# Reading a nanobody interface on a bacterial lyase

The starting design is a nanobody that rests its CDR2 and CDR3 loops against several strands and a loop of a bacterial lactoylglutathione lyase-like lyase.

Target sequence: MLDHAILTVSNIEVSVAFYEAALKPLSIKFLAPYKGSDGHPDLWGFGTGKNIFFWLKHGKPHPEAIHLGFVAESNDVVDAFYKASIAAGAKENISPRARIEYYPGYYAADVFDPDGYSFEAVHKN

Starting nanobody: QLQLVETGGGLVKPGGSLRLSCVVSGFDISGSLMAWVRQAPGKELEWVSDINVFTGEIYYADSVKGRFTISTDNAKNTLYLQMSSLKPEDTAVYYCARESLLEPGVYDYWGQGTQVTVSS

The predicted pose of the binder on its target:
Amino acid sequence: MLDHAILTVSNIEVSVAFYEAALKPLSIKFLAPYKGSDGHPDLWGFGTGKNIFFWLKHGKPHPEAIHLGFVAESNDVVDAFYKASIAAGAKENISPRARIEYYPGYYAADVFDPDGYSFEAVHKN
Amino acid sequence: QLQLVETGGGLVKPGGSLRLSCVVSGFDISGSLMAWVRQAPGKELEWVSDINVFTGEIYYADSVKGRFTISTDNAKNTLYLQMSSLKPEDTAVYYCARESLLEPGVYDYWGQGTQVTVSS
Repeated sequence: MLDHAILTVSNIEVSVAFYEAALKPLSIKFLAPYKGSDGHPDLWGFGTGKNIFFWLKHGKPHPEAIHLGFVAESNDVVDAFYKASIAAGAKENISPRARIEYYPGYYAADVFDPDGYSFEAVHKN
Repeated sequence: QLQLVETGGGLVKPGGSLRLSCVVSGFDISGSLMAWVRQAPGKELEWVSDINVFTGEIYYADSVKGRFTISTDNAKNTLYLQMSSLKPEDTAVYYCARESLLEPGVYDYWGQGTQVTVSS
């Protein structure tokens, strides 16, 4: 199981605000800043409960290097994720729908974040 | 220099109340996960409660739910534990600690502890 991911973003304030809004339907919250020391970068952490698994770091983005998928508990949550992401300023990529080209029951939506990173919410029926 | 100093322990009768304080210096608690952990005589450390001071989210061990209240005063950089309806099994040394944001249940800074004794 993946323990965590770190995404490098060009503007921390913009990306924190974006992901706070976009990830809210998934019950993923901005949980803490993390102050770096001794050459370690500052991080901004998102997660559930006490588990922080999605971090932002300031730097040069590489939006074509990675695609992230987040688990959604239902198709309705996928729909809510897409609405929240677009309202927060995401660029549209794939509207919520069944992705039968993968398999029946794969329901997902996909957007671009402020730096052009693609990410999705997916419910597997 | 990081320092966590607990006060407010003492001897109290069953059913009584105490308020523990932890004054923190060397870091700002407002961005931290702060915890109370206790150790009864001859027992292992037992997590009691923690608070994500940034979000305000609070968690309690089942053994203390409804009887203990964790809180902070960020202006004084101080963590509190209000204990009520105390029982003999609450007798322990109570430690204030900073809990790791990277691995909850791991504590990177500790106070010296304050003794709480619940006895007739």

Numbering runs sequentially along each chain, without an antibody scheme. The binder's D50 and E99 form salt bridges with target K50, while its Y59 and P104 lie against that lysine. Binder E57 pairs with target K29. Binder N52 hydrogen-bonds to the backbone of target L31, which binder T55 also touches. The binder's F54, L101 and L102 cover largely nonpolar patches.

Every structure and binding outcome here is computed, and none is measured.

## 1. L101V

Does binding rise after L101V? No, it is predicted to fall. Binder L101, in CDR3, sits against target A32 and I52, and with valine the model finds no reliable pose. Valine is one carbon shorter, so it may fail to reach that patch.

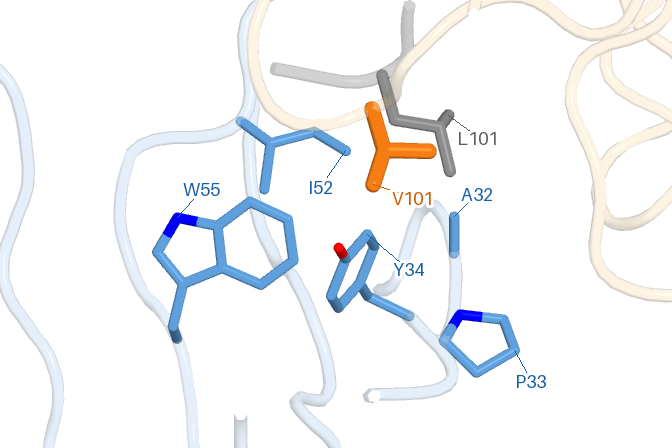
L101V, with the old side chain gray, the new one orange, and target A32, P33, Y34, I52 and W55 blue. The close-ups each come from a single predicted structure, whose polar contacts are dashed; the discussion ignores those that don't recur across predictions.

## 2. F54W

What is your call on F54W: keep, cut, or indifferent? Cut; predicted binding worsens. Binder F54, in CDR2, lies along target F30, L31, A32 and P33. The mutant cannot be placed with confidence, perhaps because tryptophan's double ring fits this stretch poorly.

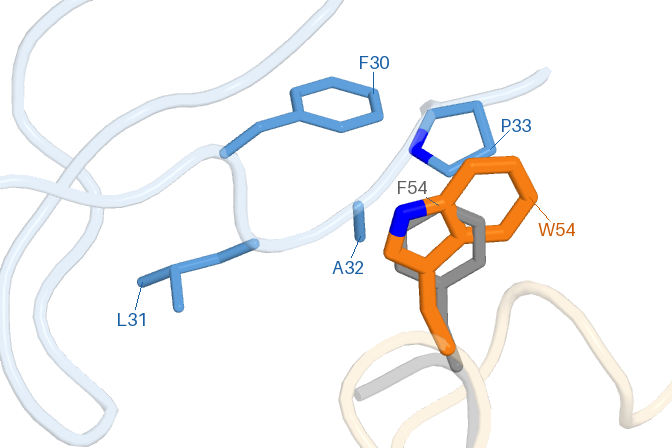
F54W beside target F30, L31, A32 and P33.

## 3. Y59E

So if we introduce Y59E, does binding go down? Yes, it drops in the model. Binder Y59, in CDR2, leans on target K50. An acid beside a lysine sounds attractive, yet no dependable pose emerges. The ring's broad surface may matter more than another charge.

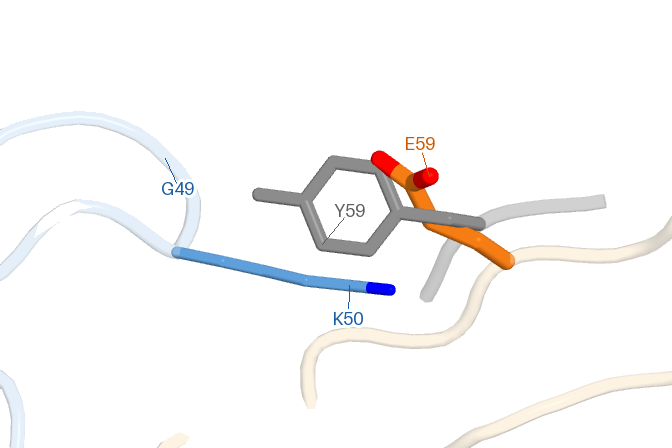
Y59E near target G49 and K50.

## 4. Y59D

Does binding rise with the shorter acid, Y59D? No, predicted binding falls, and the placement is again uncertain. Target K50 already has two acidic partners, so a third plausibly adds too little to repay the lost ring.

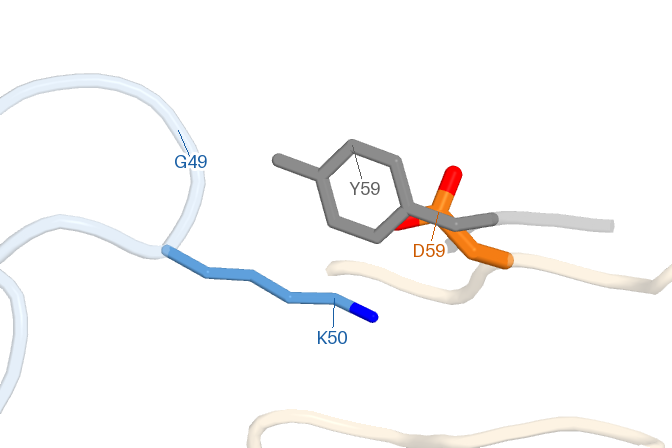
Y59D near target G49 and K50.

## 5. F54I + Y59N

Would you keep F54I + Y59N? Cut it; modelled binding worsens. The binder gives up one ring along target F30 to P33 and another against target K50, and no convincing pose remains. Either loss could be responsible. The start is still the best design so far.

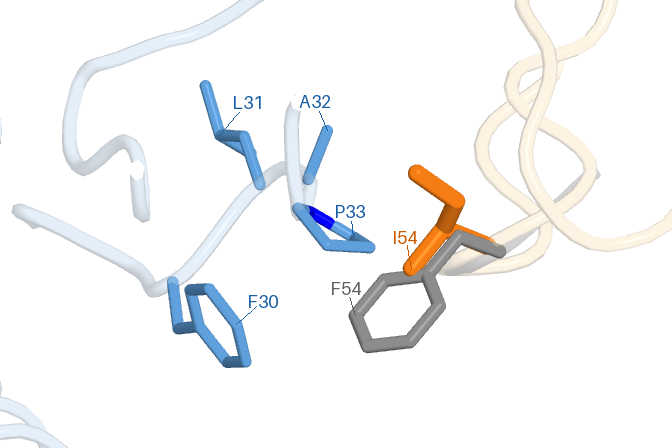
F54I laid onto the earlier design's pose, with target F30, L31, A32 and P33.

## 6. L33R + L102F

If we introduce L33R + L102F, does binding go down? No, it is predicted to rise sharply, and both changes carry forward. In CDR1, binder L33 only grazes target K50, whereas R33 rests against it. In CDR3, F102 keeps the leucine's contacts with target Y34 and W55, and binder L101 now reaches target Y34 too. A ring probably suits those aromatic partners, but we cannot divide the credit between the changes.

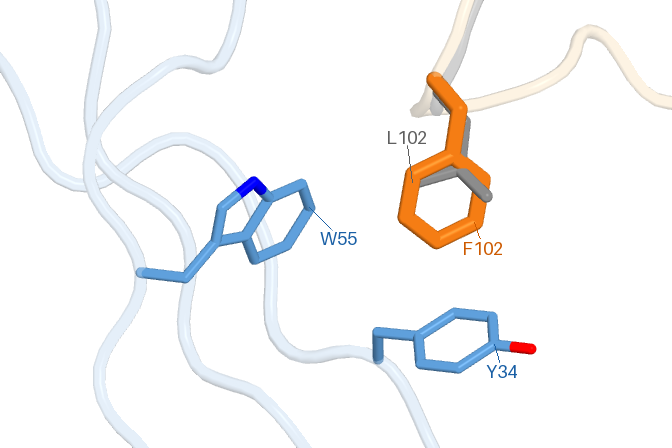
L102F beside target Y34 and W55.

## 7. N52L

Does binding rise after N52L? No, the prediction falls steeply. Binder N52, in CDR2, hydrogen-bonds to the backbone of target L31. Leucine is similar in size and still touches that residue, but its side chain cannot make the bond, which likely explains the loss.

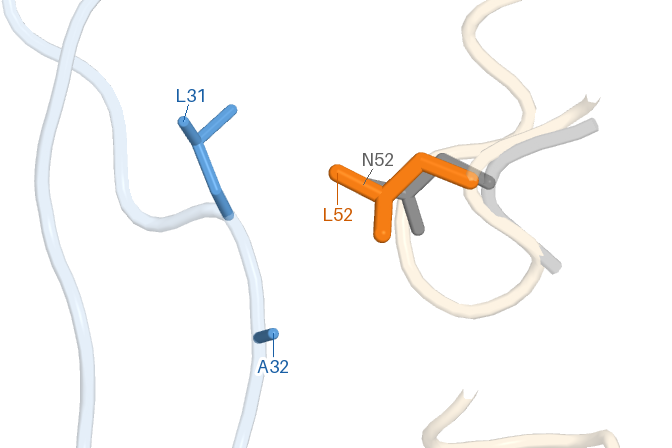
N52L beside target L31 and A32.

## 8. Y59F + F102S

Keep, cut, or indifferent on Y59F + F102S? Cut; predicted binding is far worse, with no settled pose. The binder loses a hydroxyl beside target K50 and a whole ring against target Y34 and W55. Small, polar serine seems the likelier cause, though neither change is tested alone.

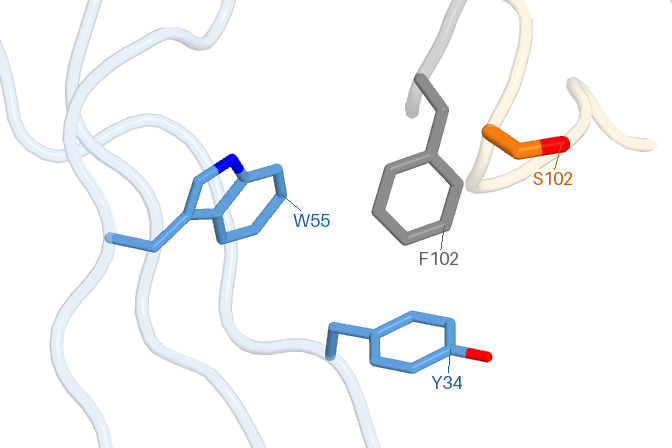
F102S laid onto the earlier design's pose, with target Y34 and W55.

## 9. F54M + P104H

So with F54M + P104H, does binding go down? Yes, it drops heavily in the model, leaving the placement unresolved. Flexible methionine replaces the ring against target F30, L31 and P33, while histidine replaces the CDR3 proline against target K50. Lost packing or a looser loop could each contribute.

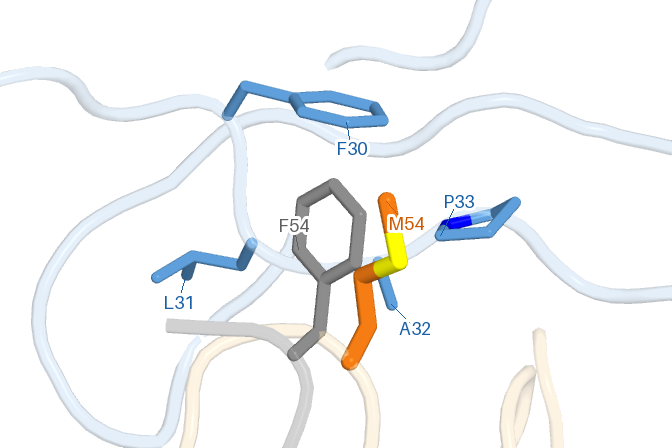
F54M beside target F30, L31, A32 and P33.

## 10. E57D + L101E

Does binding rise after E57D + L101E? No, it is expected to fall a long way, and no pose is trustworthy. One change shortens the CDR2 acid paired with target K29. The other puts a charge where leucine meets target A32, Y34 and I52. Burying an acid is generally costly, but this pair cannot isolate the cause.

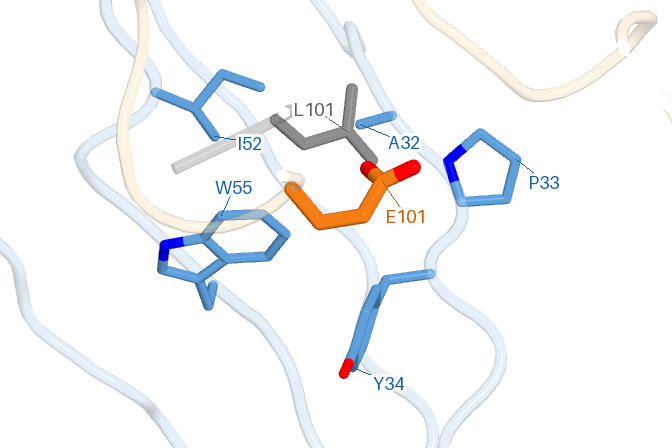
L101E among target A32, P33, Y34, I52 and W55.

## 11. G31E

What is your call on G31E? Indifferent; predicted binding is about flat, so the change is not kept. Binder G31, in CDR1, scarcely reaches target A32 and P33. Glutamate does settle against that proline, but the added contact brings no evident benefit.

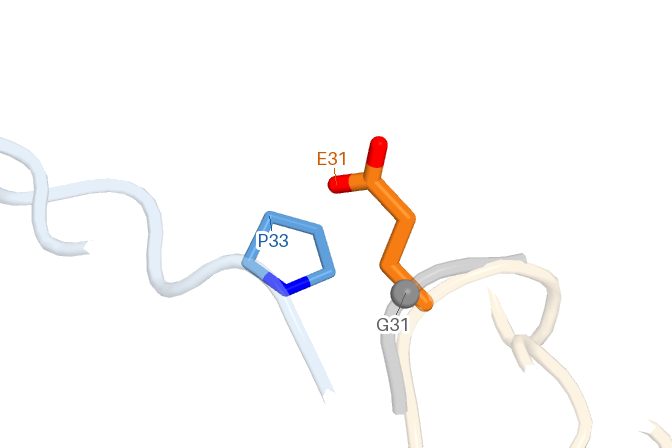
G31E beside target P33.

## 12. D50E + F102K

If we introduce D50E + F102K, does binding go down? Yes, computed binding plunges, and the mutant has no clear placement. Lengthening the CDR2 acid may disturb its salt bridge with target K50, while lysine may replace the ring poorly against target Y34 and W55.

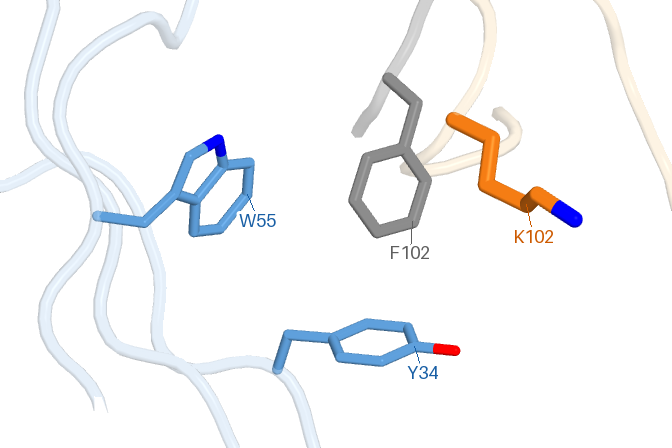
F102K laid onto the earlier design's pose, with target Y34 and W55.

## 13. G31E + R33F

Does binding rise after G31E + R33F? Yes, it is predicted to rise, making this the best design so far. Binder E31 touches target P33, and binder F33 takes over arginine's contact with target K50. Since G31E alone is neutral, the gain points to R33F, possibly helped by its partner. Phenylalanine may cover the lysine without setting two positive charges together.

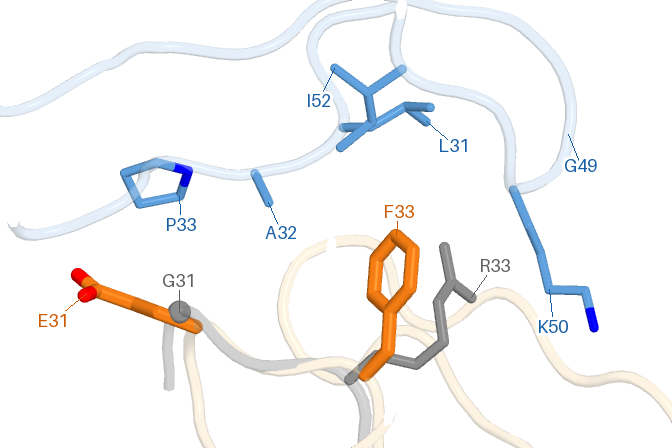
G31E + R33F with target L31, A32, P33, G49, K50 and I52.

## 14. E57D

Keep or cut E57D on its own? Keep; modelled binding improves. The shorter acid retains the salt bridge with target K29, while binder E99 loses its bridge to target K50. These contacts do not explain the gain. The result does suggest that L101E drives the loss in mutant 10, although the background differs.

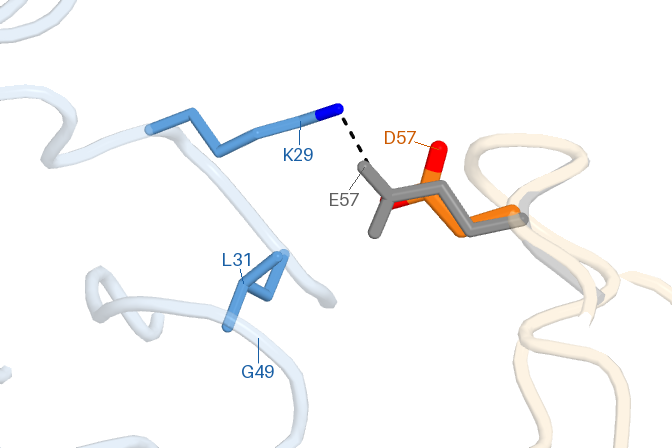
E57D near target K29, L31 and G49.

## 15. F33W + D57E

So if we introduce F33W + D57E, does binding go down? Yes, the prediction drops. Binder W33 keeps the contact with target K50, adds target L31 and I52, and hydrogen-bonds to the L31 backbone. Binder E57 still pairs with target K29. Undoing E57D could account for the decline, and tryptophan's extra contacts do not make up for it.

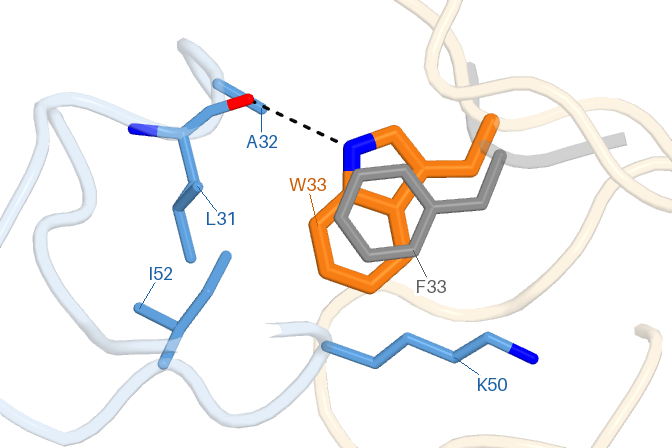
F33W among target L31, A32, K50 and I52.

## 16. F54I

Does binding rise after F54I alone? No, it falls in the model. Binder F54 spans target F30, A32 and P33, whereas isoleucine reaches only A32. Binder T55 picks up target K29, but that apparently cannot replace the ring's coverage.

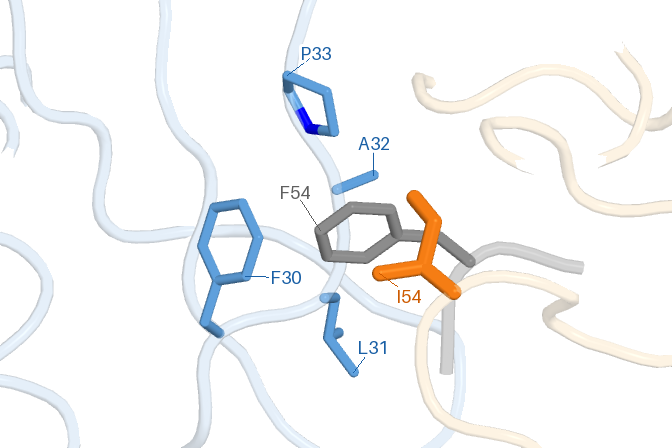
F54I beside target F30, L31, A32 and P33.

## 17. F54R

And your call on F54R? Indifferent; predicted binding holds roughly steady, and phenylalanine stays. Arginine gives up target A32 and P33 but still touches target F30, hydrogen-bonds to its backbone, and forms a salt bridge with target E20. Polar bonds seem to offset the lost packing.

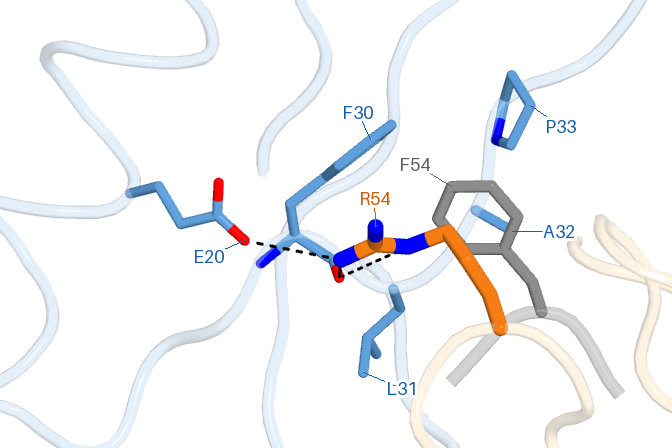
F54R with target E20, F30, L31, A32 and P33.

## 18. N52G + F102M

With N52G + F102M, does binding go down? Yes, it is predicted to drop sharply. Binder G52 loses the bond to target L31 and makes no lasting contact, while M102 still meets target Y34 and W55. Binder F54 slips off target P33, though binder E99 regains its bridge to target K50. Given N52L, the missing hydrogen bond is a likely cause, but methionine may share the blame.

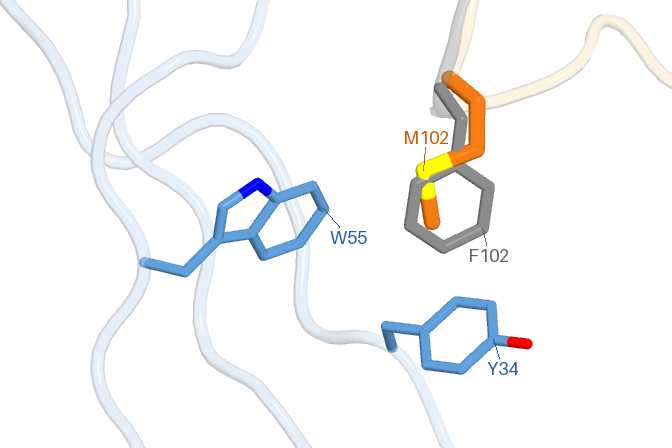
F102M beside target Y34 and W55.

## What does this target want from a binder?

The best design overall is mutant 14, which differs from the start by G31E + L33F + E57D + L102F. It is predicted to bind far better than the start, with moderate confidence in the modelled interface.

Final nanobody: QLQLVETGGGLVKPGGSLRLSCVVSGFDISESFMAWVRQAPGKELEWVSDINVFTGDIYYADSVKGRFTISTDNAKNTLYLQMSSLKPEDTAVYYCARESLFEPGVYDYWGQGTQVTVSS

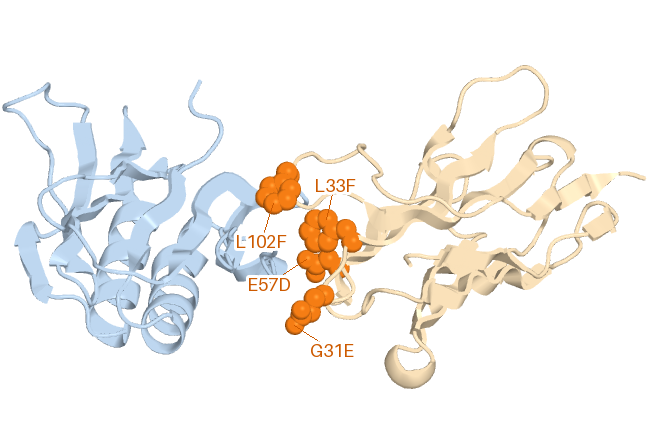
The final complex, with the target pale blue, the binder pale orange, and side chains that differ from the start as orange spheres.

The predictions favor hydrophobic CDR3 side chains: L101 against target A32, Y34 and I52, and F102 against target Y34 and W55. Around target K50, they favor the binder's F33 and Y59 rings, alongside D50 and P104, which are changed only in pairs. They also favor binder N52 for its backbone hydrogen bond and the short acid D57 opposite target K29. Binder position 54 does about equally well with phenylalanine's packing or arginine's polar bonds, while binder E31 appears optional.

The predictions disfavor acids at binder position 59, isoleucine or tryptophan at 54, valine or probably an acid at 101, and losing the hydrogen bond at 52. Serine, lysine and methionine at 102 also look risky, though each is seen only alongside another change.